# Reshaping a nanobody against a Bdellovibrionales HPt domain protein

An asparagine sits on a helix of the target, an HPt domain-containing protein from Bdellovibrionales, offering an amide that can both donate and accept hydrogen bonds beside greasy leucine and methionine side chains. The binder facing it is a 116-residue nanobody. All structures and binding outcomes here are computed predictions, and none comes from an assay.

Target sequence: MSIDKEIVEDFVSESKTLIEELIDLLESIEGDFSRVHELADYGNNVDRIMGGAKNLALMADGDHALHMISDYAALCKAVGYKASQIKNNEGFFDVCVALLLDATETLEVLLQHIHDPAAKLRQTIPEAFIERLRWVSQQFSDEYSMSVGTGQTESKKMAQSEIDDLLKKLGL

Starting nanobody: QLQLVESGGGLVQAGGSLRLSCTASGSTSLMGWFRQGPGKEREFVAVILISDGKTYYVDSVKGRFTISRDNAKNTLYLQMNSLKSEDTAVYYCAAFEPFAFSELYWGKGTRVTVSS

Computed backbone of the complex, before any changes:
């Protein structure tokens, strides 16, 4: 038995407001590396979309779009958090902000298709975006392996593992 | 902070009936029941929307279980009839506050054991 469409629409409406705020945040910091720490605020806010989708998915069939939207939002969150930790690399910061803008717009598209089967939602994720995401994920790993004195190996390892796991769950 | 307190669990013979209760400490938009059987993941049982009283059930309990609410007491009920051994589980009350889908609250659970 699938969850009521009207309560799912309420979730979409709430999430659309959050997406507008996320896009505004990303646009406001674009090109301004001094504000890199605000990407953690991106992660914290997209977490509300992730959490809502995850909670509603408990009352939905296993192939409902909510499961995929939760996993995708978790990926956006993980990238935002990792990007907030960038040090001394303004070029990579610019790449990450551009990626997150595209990812957030894609999340909005996924929400618009929330009543479609999950397999159909997967088709809305552009292959070019997936390739950029893989490249960015690899740069996080390279940057951390070259970092000396940060000492937060467990935190770095968990964040990278989460990105890899989420890519796999999304069939990417 | 929304608090949910369940009661009504116990031992019951197969074919028998039991009524679970859950009292909420504040406003809710949706209340429901989940259950977790031995060695299994927590699964959805039934939900009621506070705004219009619509109800939804997992297929395995349709026709046997009835979810309802007493607004004056802020209390959710689950009437369980024609109980089967596979209904044996810890039953958890769950709820959302209005317009807060990222905040799902849980009770501590009440145990139901159905003997054959």
């Amino acid at each position: 038995m699938s969850i009521d469409k009207e309560i799912v629409e309420d979730f979409v409406s709430e999430s659309k407001t959050l997406i507008e705020e996320l896009i505004d945040l990303l646009e406001s910091i674009e090109g301004d590396f001094s504000r890199v720490h605000e990407l953690a605020d991106y992660g914290n806010n997209v977490d509300r979309i992730m959490g809502g989708a995850k909670n509603l998915a408990l009352m939905a069939d296993g192939d409902h779009a909510l499961h995929m939207i939760s996993d995708y939002a978790a990926l956006c969150k993980a990238v935002g958090y990792k990007a907030s930790q960038i040090k001394n690399n303004e070029g990579f910061f610019d790449v990450c902000v551009a990626l997150l803008l595209d990812a957030t717009e894609t999340l909005e598209v996924l929400l618009q298709h929330i009543h479609d089967p999950a397999a159909k939602l997967r088709q809305t994720i552009p292959e070019a975006f997936i390739e950029r995401l893989r490249w960015v994920s690899q740069q996080f790993s390279d940057e951390y392996s070259m970092s000396v004195g940060t000492g937060q190996t467990e935190s770095k390892k968990m964040a990278q593992s989460e990105i890899d796991d989420l890519l796999k769950k999304l069939g990417l | 902070q929304l608090q949910l307190v369940e009661s009504g669990g116990g031992l019951v013979q197969a074919g028998g009936s039991l009524r679970l209760s859950c009292t909420a400490s504040g406003s809710t938009s949706l209340m429901g029941w989940f259950r977790q059987g031995p060695g299994k993941e927590r699964e959805f049982v039934a939900v009621i929307l506070i705004s219009d009283g619509k109800t939804y059930y997992v297929d395995s309990v349709k026709g046997r279980f009835t979810i309802s609410r007493d607004n004056a007491k802020n209390t959710l009920y689950l009437q369980m009839n024609s109980l089967k051994s596979e209904d044996t589980a810890v039953y958890y009350c769950a709820a959302f506050e209005p317009f807060a889908f990222s905040e799902l609250y849980w009770g501590k659970g009440t145990r139901v054991t159905v003997s054959s």

Numbering runs sequentially along each chain, with no antibody scheme. Residues belong to the binder unless marked as the target's.

That asparagine is target Asn55. In the starting model, Phe96 and Leu104 rest against it, while the backbones of Phe101 and Ser102 hydrogen-bond to it. Nearby, framework residues cover target Leu58 and Met59.

## Step 1: p.Glu103Ser

Problem: Is p.Glu103Ser an improvement over the starting design?

Solution: Yes, predicted binding improves, and the mutation is carried forward. Glutamate and serine both only graze target Asn55. Elsewhere, Ser102 settles against target Gly51 and Phe101 leaves target Ile7. A small, neutral side chain may let the loop sit more comfortably.

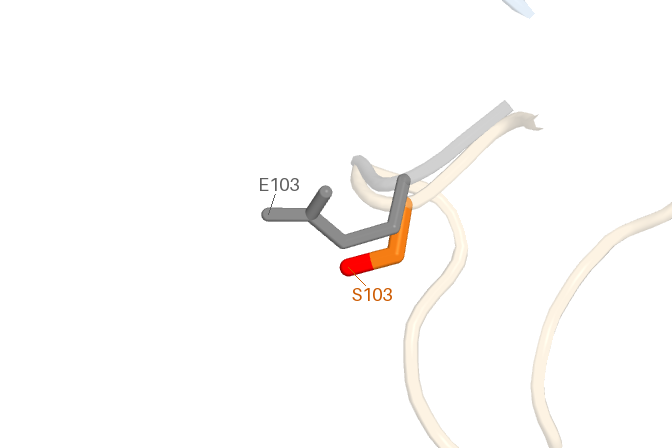
Close-up of p.Glu103Ser, with the old side chain gray and the new one orange; target residues, blue in other close-ups, are too distant to draw. In every panel, a dashed line is a polar contact in that particular model; only those that persist from model to model count as bonds in the text.

## Step 2: p.Leu49Asn, p.Ala100Gly, p.Leu104Gln

Problem: Do p.Leu49Asn, p.Ala100Gly and p.Leu104Gln change how well the binder holds on?

Solution: The predicted hold becomes far firmer, and all three are kept. Ala100 only brushes target Glu14, whereas Gly100 makes a backbone-to-backbone hydrogen bond with target Arg48. Gln104 replaces leucine's packing against target Asn55 with a hydrogen bond and also rests on target Leu58. Asn49 gives up leucine's contact with target Ile7.

The pose shifts, bonding the Glu97 backbone to target Asn55 and taking Asp52 away from the like charge of target Glu6. Glycine's flexibility and glutamine's amide plausibly help, but no single mutation can take the credit.

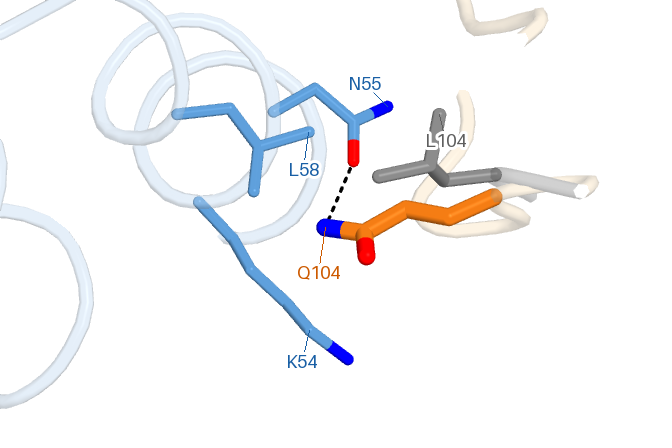
Close-up of p.Leu104Gln with target Lys54, Asn55 and Leu58, the old binder laid onto the new pose.

## Step 3: p.Glu97Tyr, p.Ser102Ile, p.Gln104Tyr

Problem: I need to at least match the best design so far. Do p.Glu97Tyr, p.Ser102Ile and p.Gln104Tyr clear that bar?

Solution: No, the variant is predicted to fall far short. Beforehand, Glu97 and Gln104 hydrogen-bond to target Asn55 and Ser102 skims it. The variant cannot be placed reliably, so crowding by the bulkier side chains is only a guess.

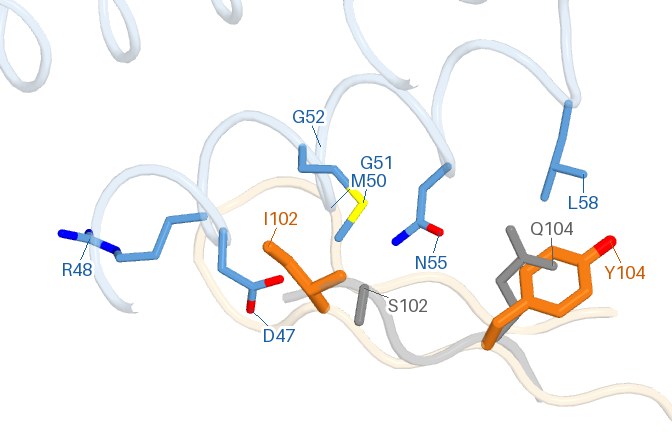
Close-up of p.Ser102Ile and p.Gln104Tyr, laid onto the earlier pose near target Arg48, Gly51, Asn55 and Leu58.

## Step 4: p.Gly100Asp, p.Ser102Asn

Problem: How does the variant with p.Gly100Asp and p.Ser102Asn bind, compared with the best design so far?

Solution: It is predicted to bind far more weakly. Gly100 bonds to the backbone of target Arg48, and Ser102 lightly touches target Met50, Gly51 and Asn55. Their replacements yield no trustworthy complex, perhaps because this close approach leaves little room.

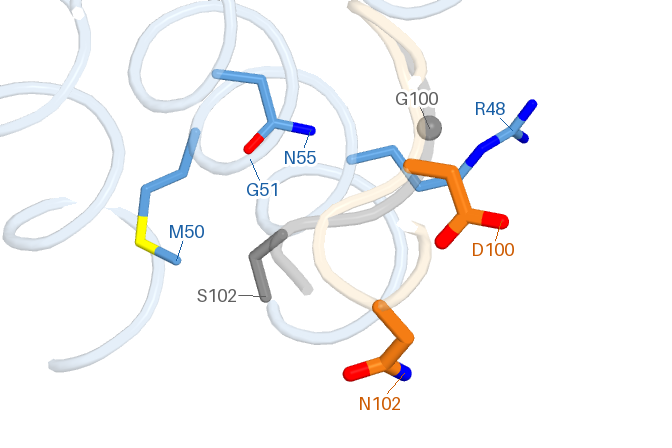
Close-up of p.Gly100Asp and p.Ser102Asn with target Arg48, Met50, Gly51 and Asn55.

## Step 5: p.Ser102Thr, p.Ser103Thr, p.Gln104Ile

Problem: What is the call on p.Ser102Thr, p.Ser103Thr and p.Gln104Ile: keep, cut or indifferent?

Solution: Cut; predicted binding worsens. Thr102 gains packing against target Arg48 and a backbone bond to target Asn55, and Thr103 stays peripheral, but Ile104 cannot make glutamine's hydrogen bond. The pose shifts, breaking a salt bridge from Lys54 to target Glu6 and bringing Asp52 near target Asp4 and Glu6. These polar costs may outweigh the gains.

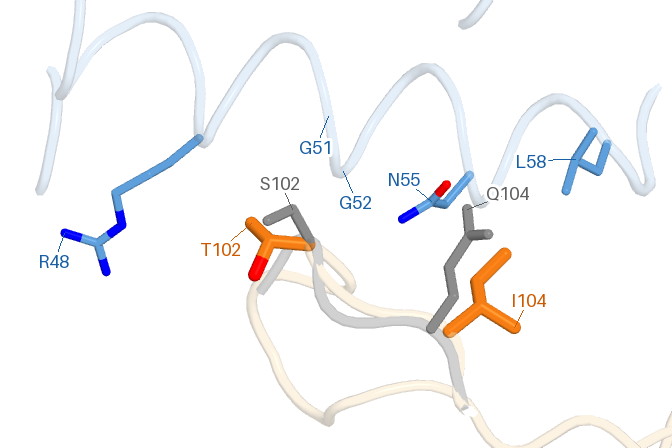
Close-up of p.Ser102Thr and p.Gln104Ile with target Arg48, Asn55 and Leu58, the old binder laid onto the new pose.

## Step 6: p.Ile50Val

Problem: With p.Ile50Val, would the binder hold the target more firmly?

Solution: No, it is predicted to hold about as firmly, and Ile50 stays. Neither side chain makes lasting contact with the target, which probably explains why removing one carbon matters little.

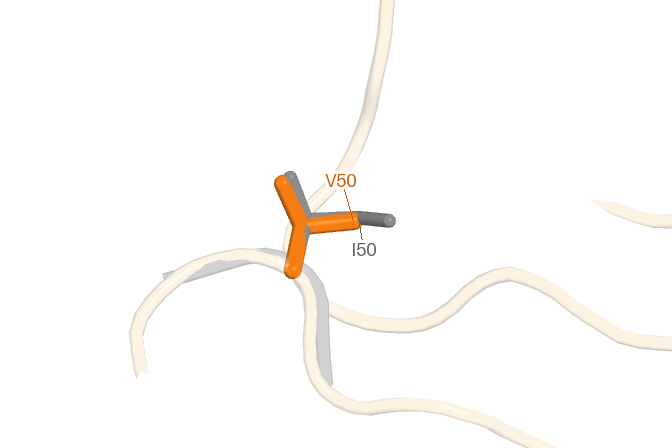
Close-up of p.Ile50Val, with no target residue near enough to draw.

## Step 7: p.Phe96Thr

Problem: Is p.Phe96Thr an improvement over the best design so far?

Solution: No, it is a large predicted setback. Phe96 lies across target Asn55, Leu58 and Met59, and with threonine no dependable binding position emerges. A short polar side chain probably cannot replace the ring over this mostly hydrophobic patch.

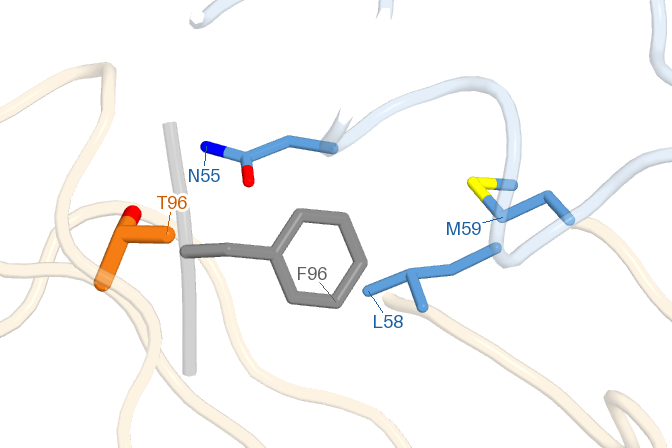
Close-up of p.Phe96Thr, laid onto the earlier pose beside target Asn55, Leu58 and Met59.

## Step 8: p.Phe96Arg, p.Glu97Gln, p.Gln104Leu

Problem: Do p.Phe96Arg, p.Glu97Gln and p.Gln104Leu affect the binder's hold?

Solution: The predicted hold is greatly reduced. The original residues all engage target Asn55, while the variant's contacts are too uncertain to read. Placing a charge by target Leu58 and Met59 is one likely cost, and losing the Gln104 amide is another.

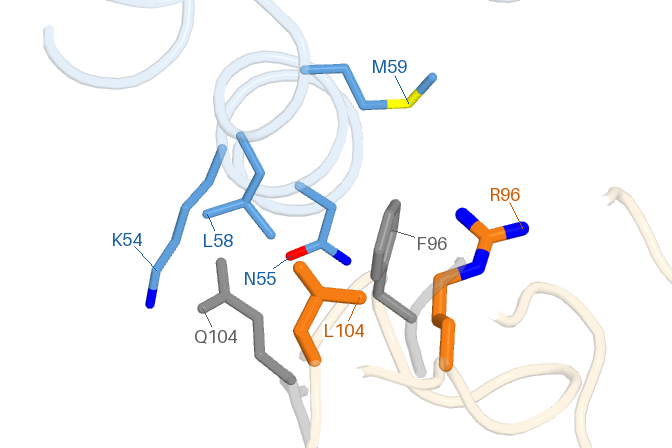
Close-up of p.Phe96Arg and p.Gln104Leu, laid onto the earlier pose beside target Lys54, Asn55, Leu58 and Met59.

## Step 9: p.Phe99Tyr, p.Ser103His

Problem: With p.Phe99Tyr and p.Ser103His, is the binder at least as good as the best design so far?

Solution: No, predicted binding falls far below that bar. Phe99 nestles among target Phe11, Glu14, Ser15, Arg48 and Ile49, but tyrosine keeps only target Phe11 and Glu14. Its hydroxyl may be hard to fit between the helices. His103, like serine, scarcely reaches target Asn55, though it could share the blame.

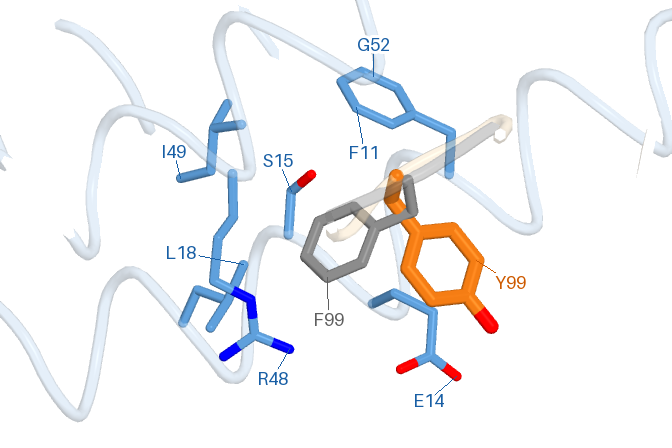
Close-up of p.Phe99Tyr among target Phe11, Glu14, Ser15, Leu18, Arg48 and Ile49.

## Step 10: p.Leu30Phe, p.Pro98Leu, p.Gln104Leu

Problem: How does binding with p.Leu30Phe, p.Pro98Leu and p.Gln104Leu compare with the best design so far?

Solution: It is predicted to be weaker. Position 30 still meets target Ile7, and Leu98 adds target Ile7 and Asn55 to proline's contact with target Leu56. However, position 104 loses its hydrogen bond, and Phe96 lifts off target Leu58 and Met59. The added hydrophobic bulk seems to disturb packing already in place.

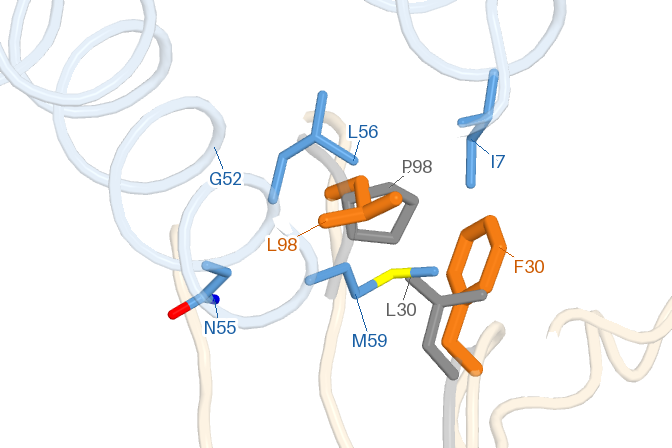
Close-up of p.Pro98Leu and p.Leu30Phe with target Ile7, Asn55, Leu56 and Met59.

## Step 11: p.Ser103Glu, p.Gln104Leu

Problem: For p.Ser103Glu with p.Gln104Leu, is it keep, cut or indifferent?

Solution: Cut; computed binding worsens sharply. Both mutations restore starting residues. Position 103 still only grazes target Asn55, and Leu104 leans on that asparagine without glutamine's hydrogen bond. Tyr56, Phe96 and Phe99 lose target Met59, Leu58 and Ile49 respectively, suggesting that this stretch helps seat the wider interface.

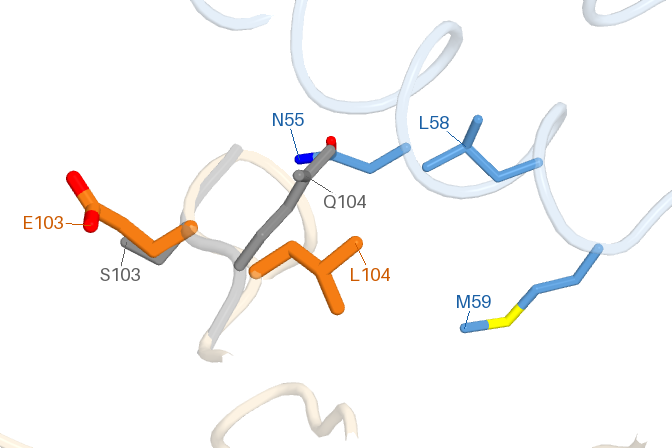
Close-up of p.Gln104Leu and p.Ser103Glu with target Asn55, Leu58 and Met59, the old binder laid onto the new pose.

## Step 12: p.Tyr56His, p.Phe99Lys

Problem: Would p.Tyr56His and p.Phe99Lys give a firmer hold?

Solution: No, the expected hold is far looser. Tyr56 covers target Asp4, Ile7 and Met59, while Phe99 sits between target Phe11 and Ile49. No reliable pose remains after the swap. Lysine may be costly to bury beside the positive target Arg48, though its effect is not separated from histidine's.

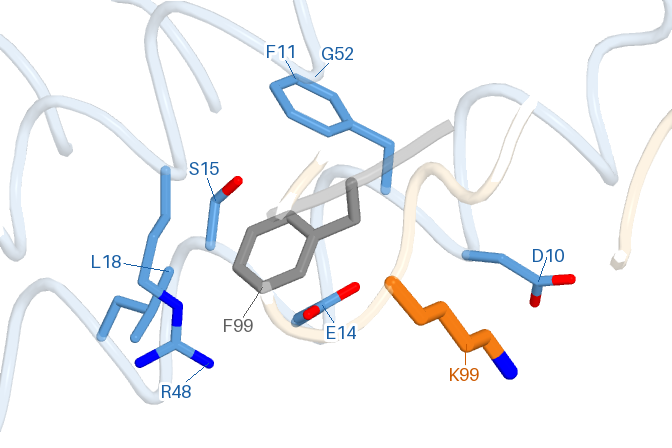
Close-up of p.Phe99Lys with target Phe11, Glu14, Leu18 and Arg48.

## Step 13: p.Gly100Glu

Problem: Does p.Gly100Glu improve on the best design so far?

Solution: No, predicted binding is far worse. Glycine bonds to the backbone of target Arg48, whereas the glutamate variant finds no convincing placement. An acid near an arginine looks attractive, but this position probably needs glycine's small size or backbone freedom.

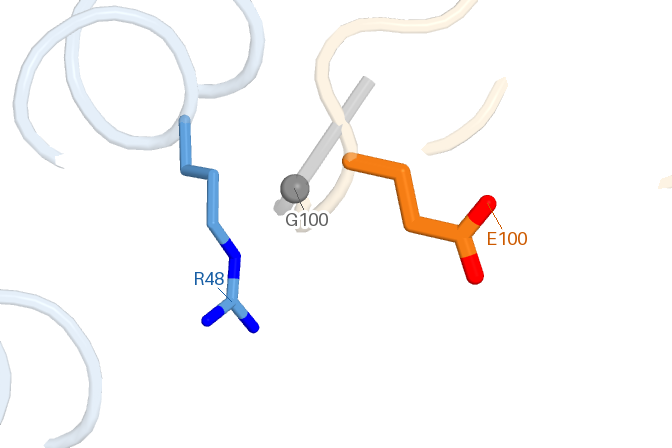
Close-up of p.Gly100Glu beside target Arg48.

## Step 14: p.Asp52Thr, p.Phe101Ala

Problem: Do p.Asp52Thr and p.Phe101Ala alter how well the binder holds on?

Solution: The predicted hold becomes firmer, and both are carried forward. The contacts do not explain why: position 52 has no steady partner either way, and position 101 keeps its backbone bond to target Asn55. The ring is apparently dispensable, and removing a negative charge may suit the acidic target Asp4 and Glu6.

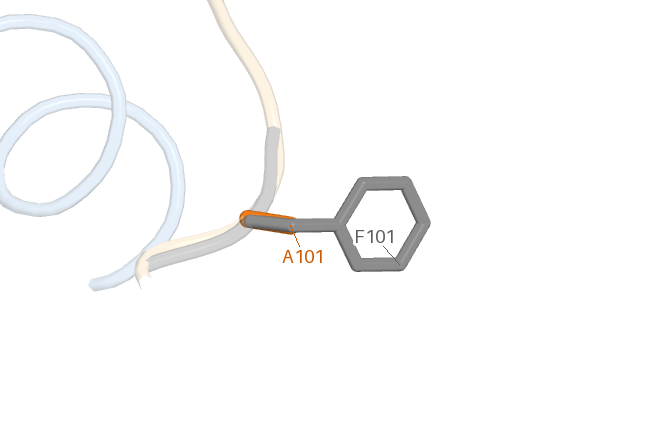
Close-up of p.Phe101Ala, with no target residue near enough to draw.

## Step 15: p.Glu97Ser, p.Ala101His, p.Ser103Tyr

Problem: Does the variant with p.Glu97Ser, p.Ala101His and p.Ser103Tyr at least match the best design so far?

Solution: No, it is predicted to fall far short. Ser97 preserves its backbone bond to target Asn55, but His101 loses the one alanine makes. Tyr103 reaches further than serine, hydrogen-bonding to target Asp47 and touching target Met50 and Gly51, while Lys54 loses its salt bridge to target Asp4. The new contacts appear not to repay these losses.

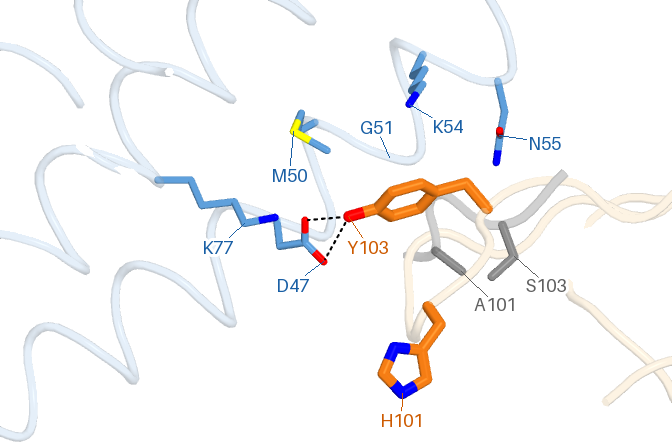
Close-up of p.Ser103Tyr and p.Ala101His with target Asp47, Met50, Gly51 and Asn55.

## Step 16: p.Pro98Ile

Problem: How does the p.Pro98Ile variant bind, compared with the best design so far?

Solution: Its modelled binding is far weaker. Proline rests on target Leu56, whereas isoleucine meets target Ile7 and Phe11 instead. Proline's ring restricts the backbone and may hold the loop in a shape that suits the site.

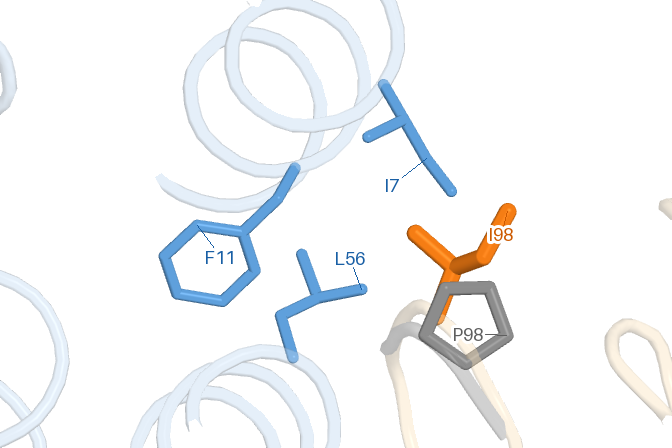
Close-up of p.Pro98Ile with target Ile7, Phe11 and Leu56.

## Step 17: p.Leu30Lys, p.Pro98Lys, p.Gly100Lys

Problem: What is the call on p.Leu30Lys, p.Pro98Lys and p.Gly100Lys: keep, cut or indifferent?

Solution: Cut; predicted binding worsens greatly. The original residues meet target Ile7, Leu56 and the Arg48 backbone respectively, and the lysine variant has no credible pose. Long, charged side chains probably suit neither the hydrophobic surface nor the tight backbone approach.

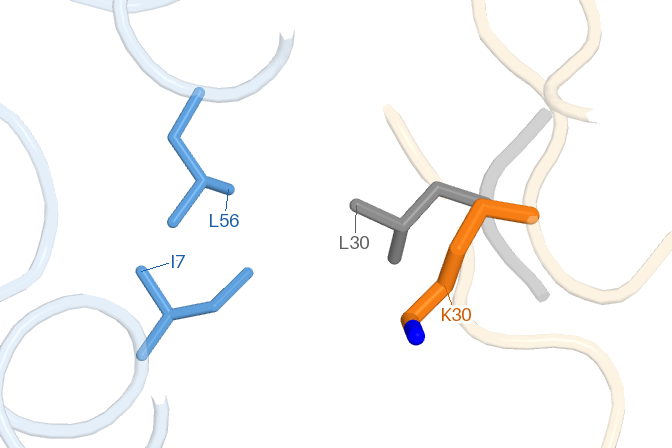
Close-up of p.Leu30Lys, laid onto the earlier pose beside target Ile7 and Leu56.

## The resulting design

The best design overall comes from step 14 and is predicted to bind far better than the start, with a confidently modelled interface. It carries p.Leu49Asn, p.Asp52Thr, p.Ala100Gly, p.Phe101Ala, p.Glu103Ser and p.Leu104Gln.

Final nanobody: QLQLVESGGGLVQAGGSLRLSCTASGSTSLMGWFRQGPGKEREFVAVINISTGKTYYVDSVKGRFTISRDNAKNTLYLQMNSLKSEDTAVYYCAAFEPFGASSQYWGKGTRVTVSS

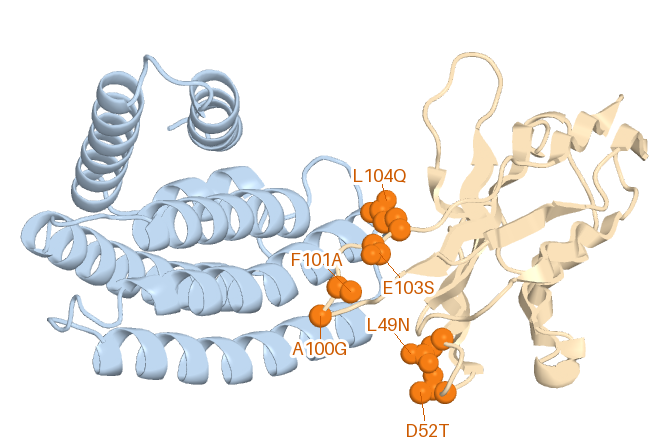
The whole final complex, with the target pale blue, the binder pale orange and side chains that differ from the start as orange spheres.

## What does this target want from a binder?

The predictions favor a closely fitted loop from positions 96 to 104, hydrogen-bonding to target Asn55 through Gln104 and the backbones of Glu97 and Ala101. Single mutations support Phe96 over target Leu58 and Met59, Pro98 against target Leu56, and Gly100 at the backbone of target Arg48. Combined mutations point, less directly, to phenylalanine at 99, small residues at 101 to 103, and glutamine at 104.

Around that loop, Leu30, Phe34, Phe44, Val47, Tyr56 and Trp106 cover the hydrophobic target Ile7, Leu58 and Met59, while Lys54 pairs with target Asp4 and Glu6.

The predictions disfavor charges at 96 and 98 to 100, extra bulk along the loop, and possibly an acid at 52. They also warn against buying new contacts at the expense of the hydrogen bonds to target Asn55.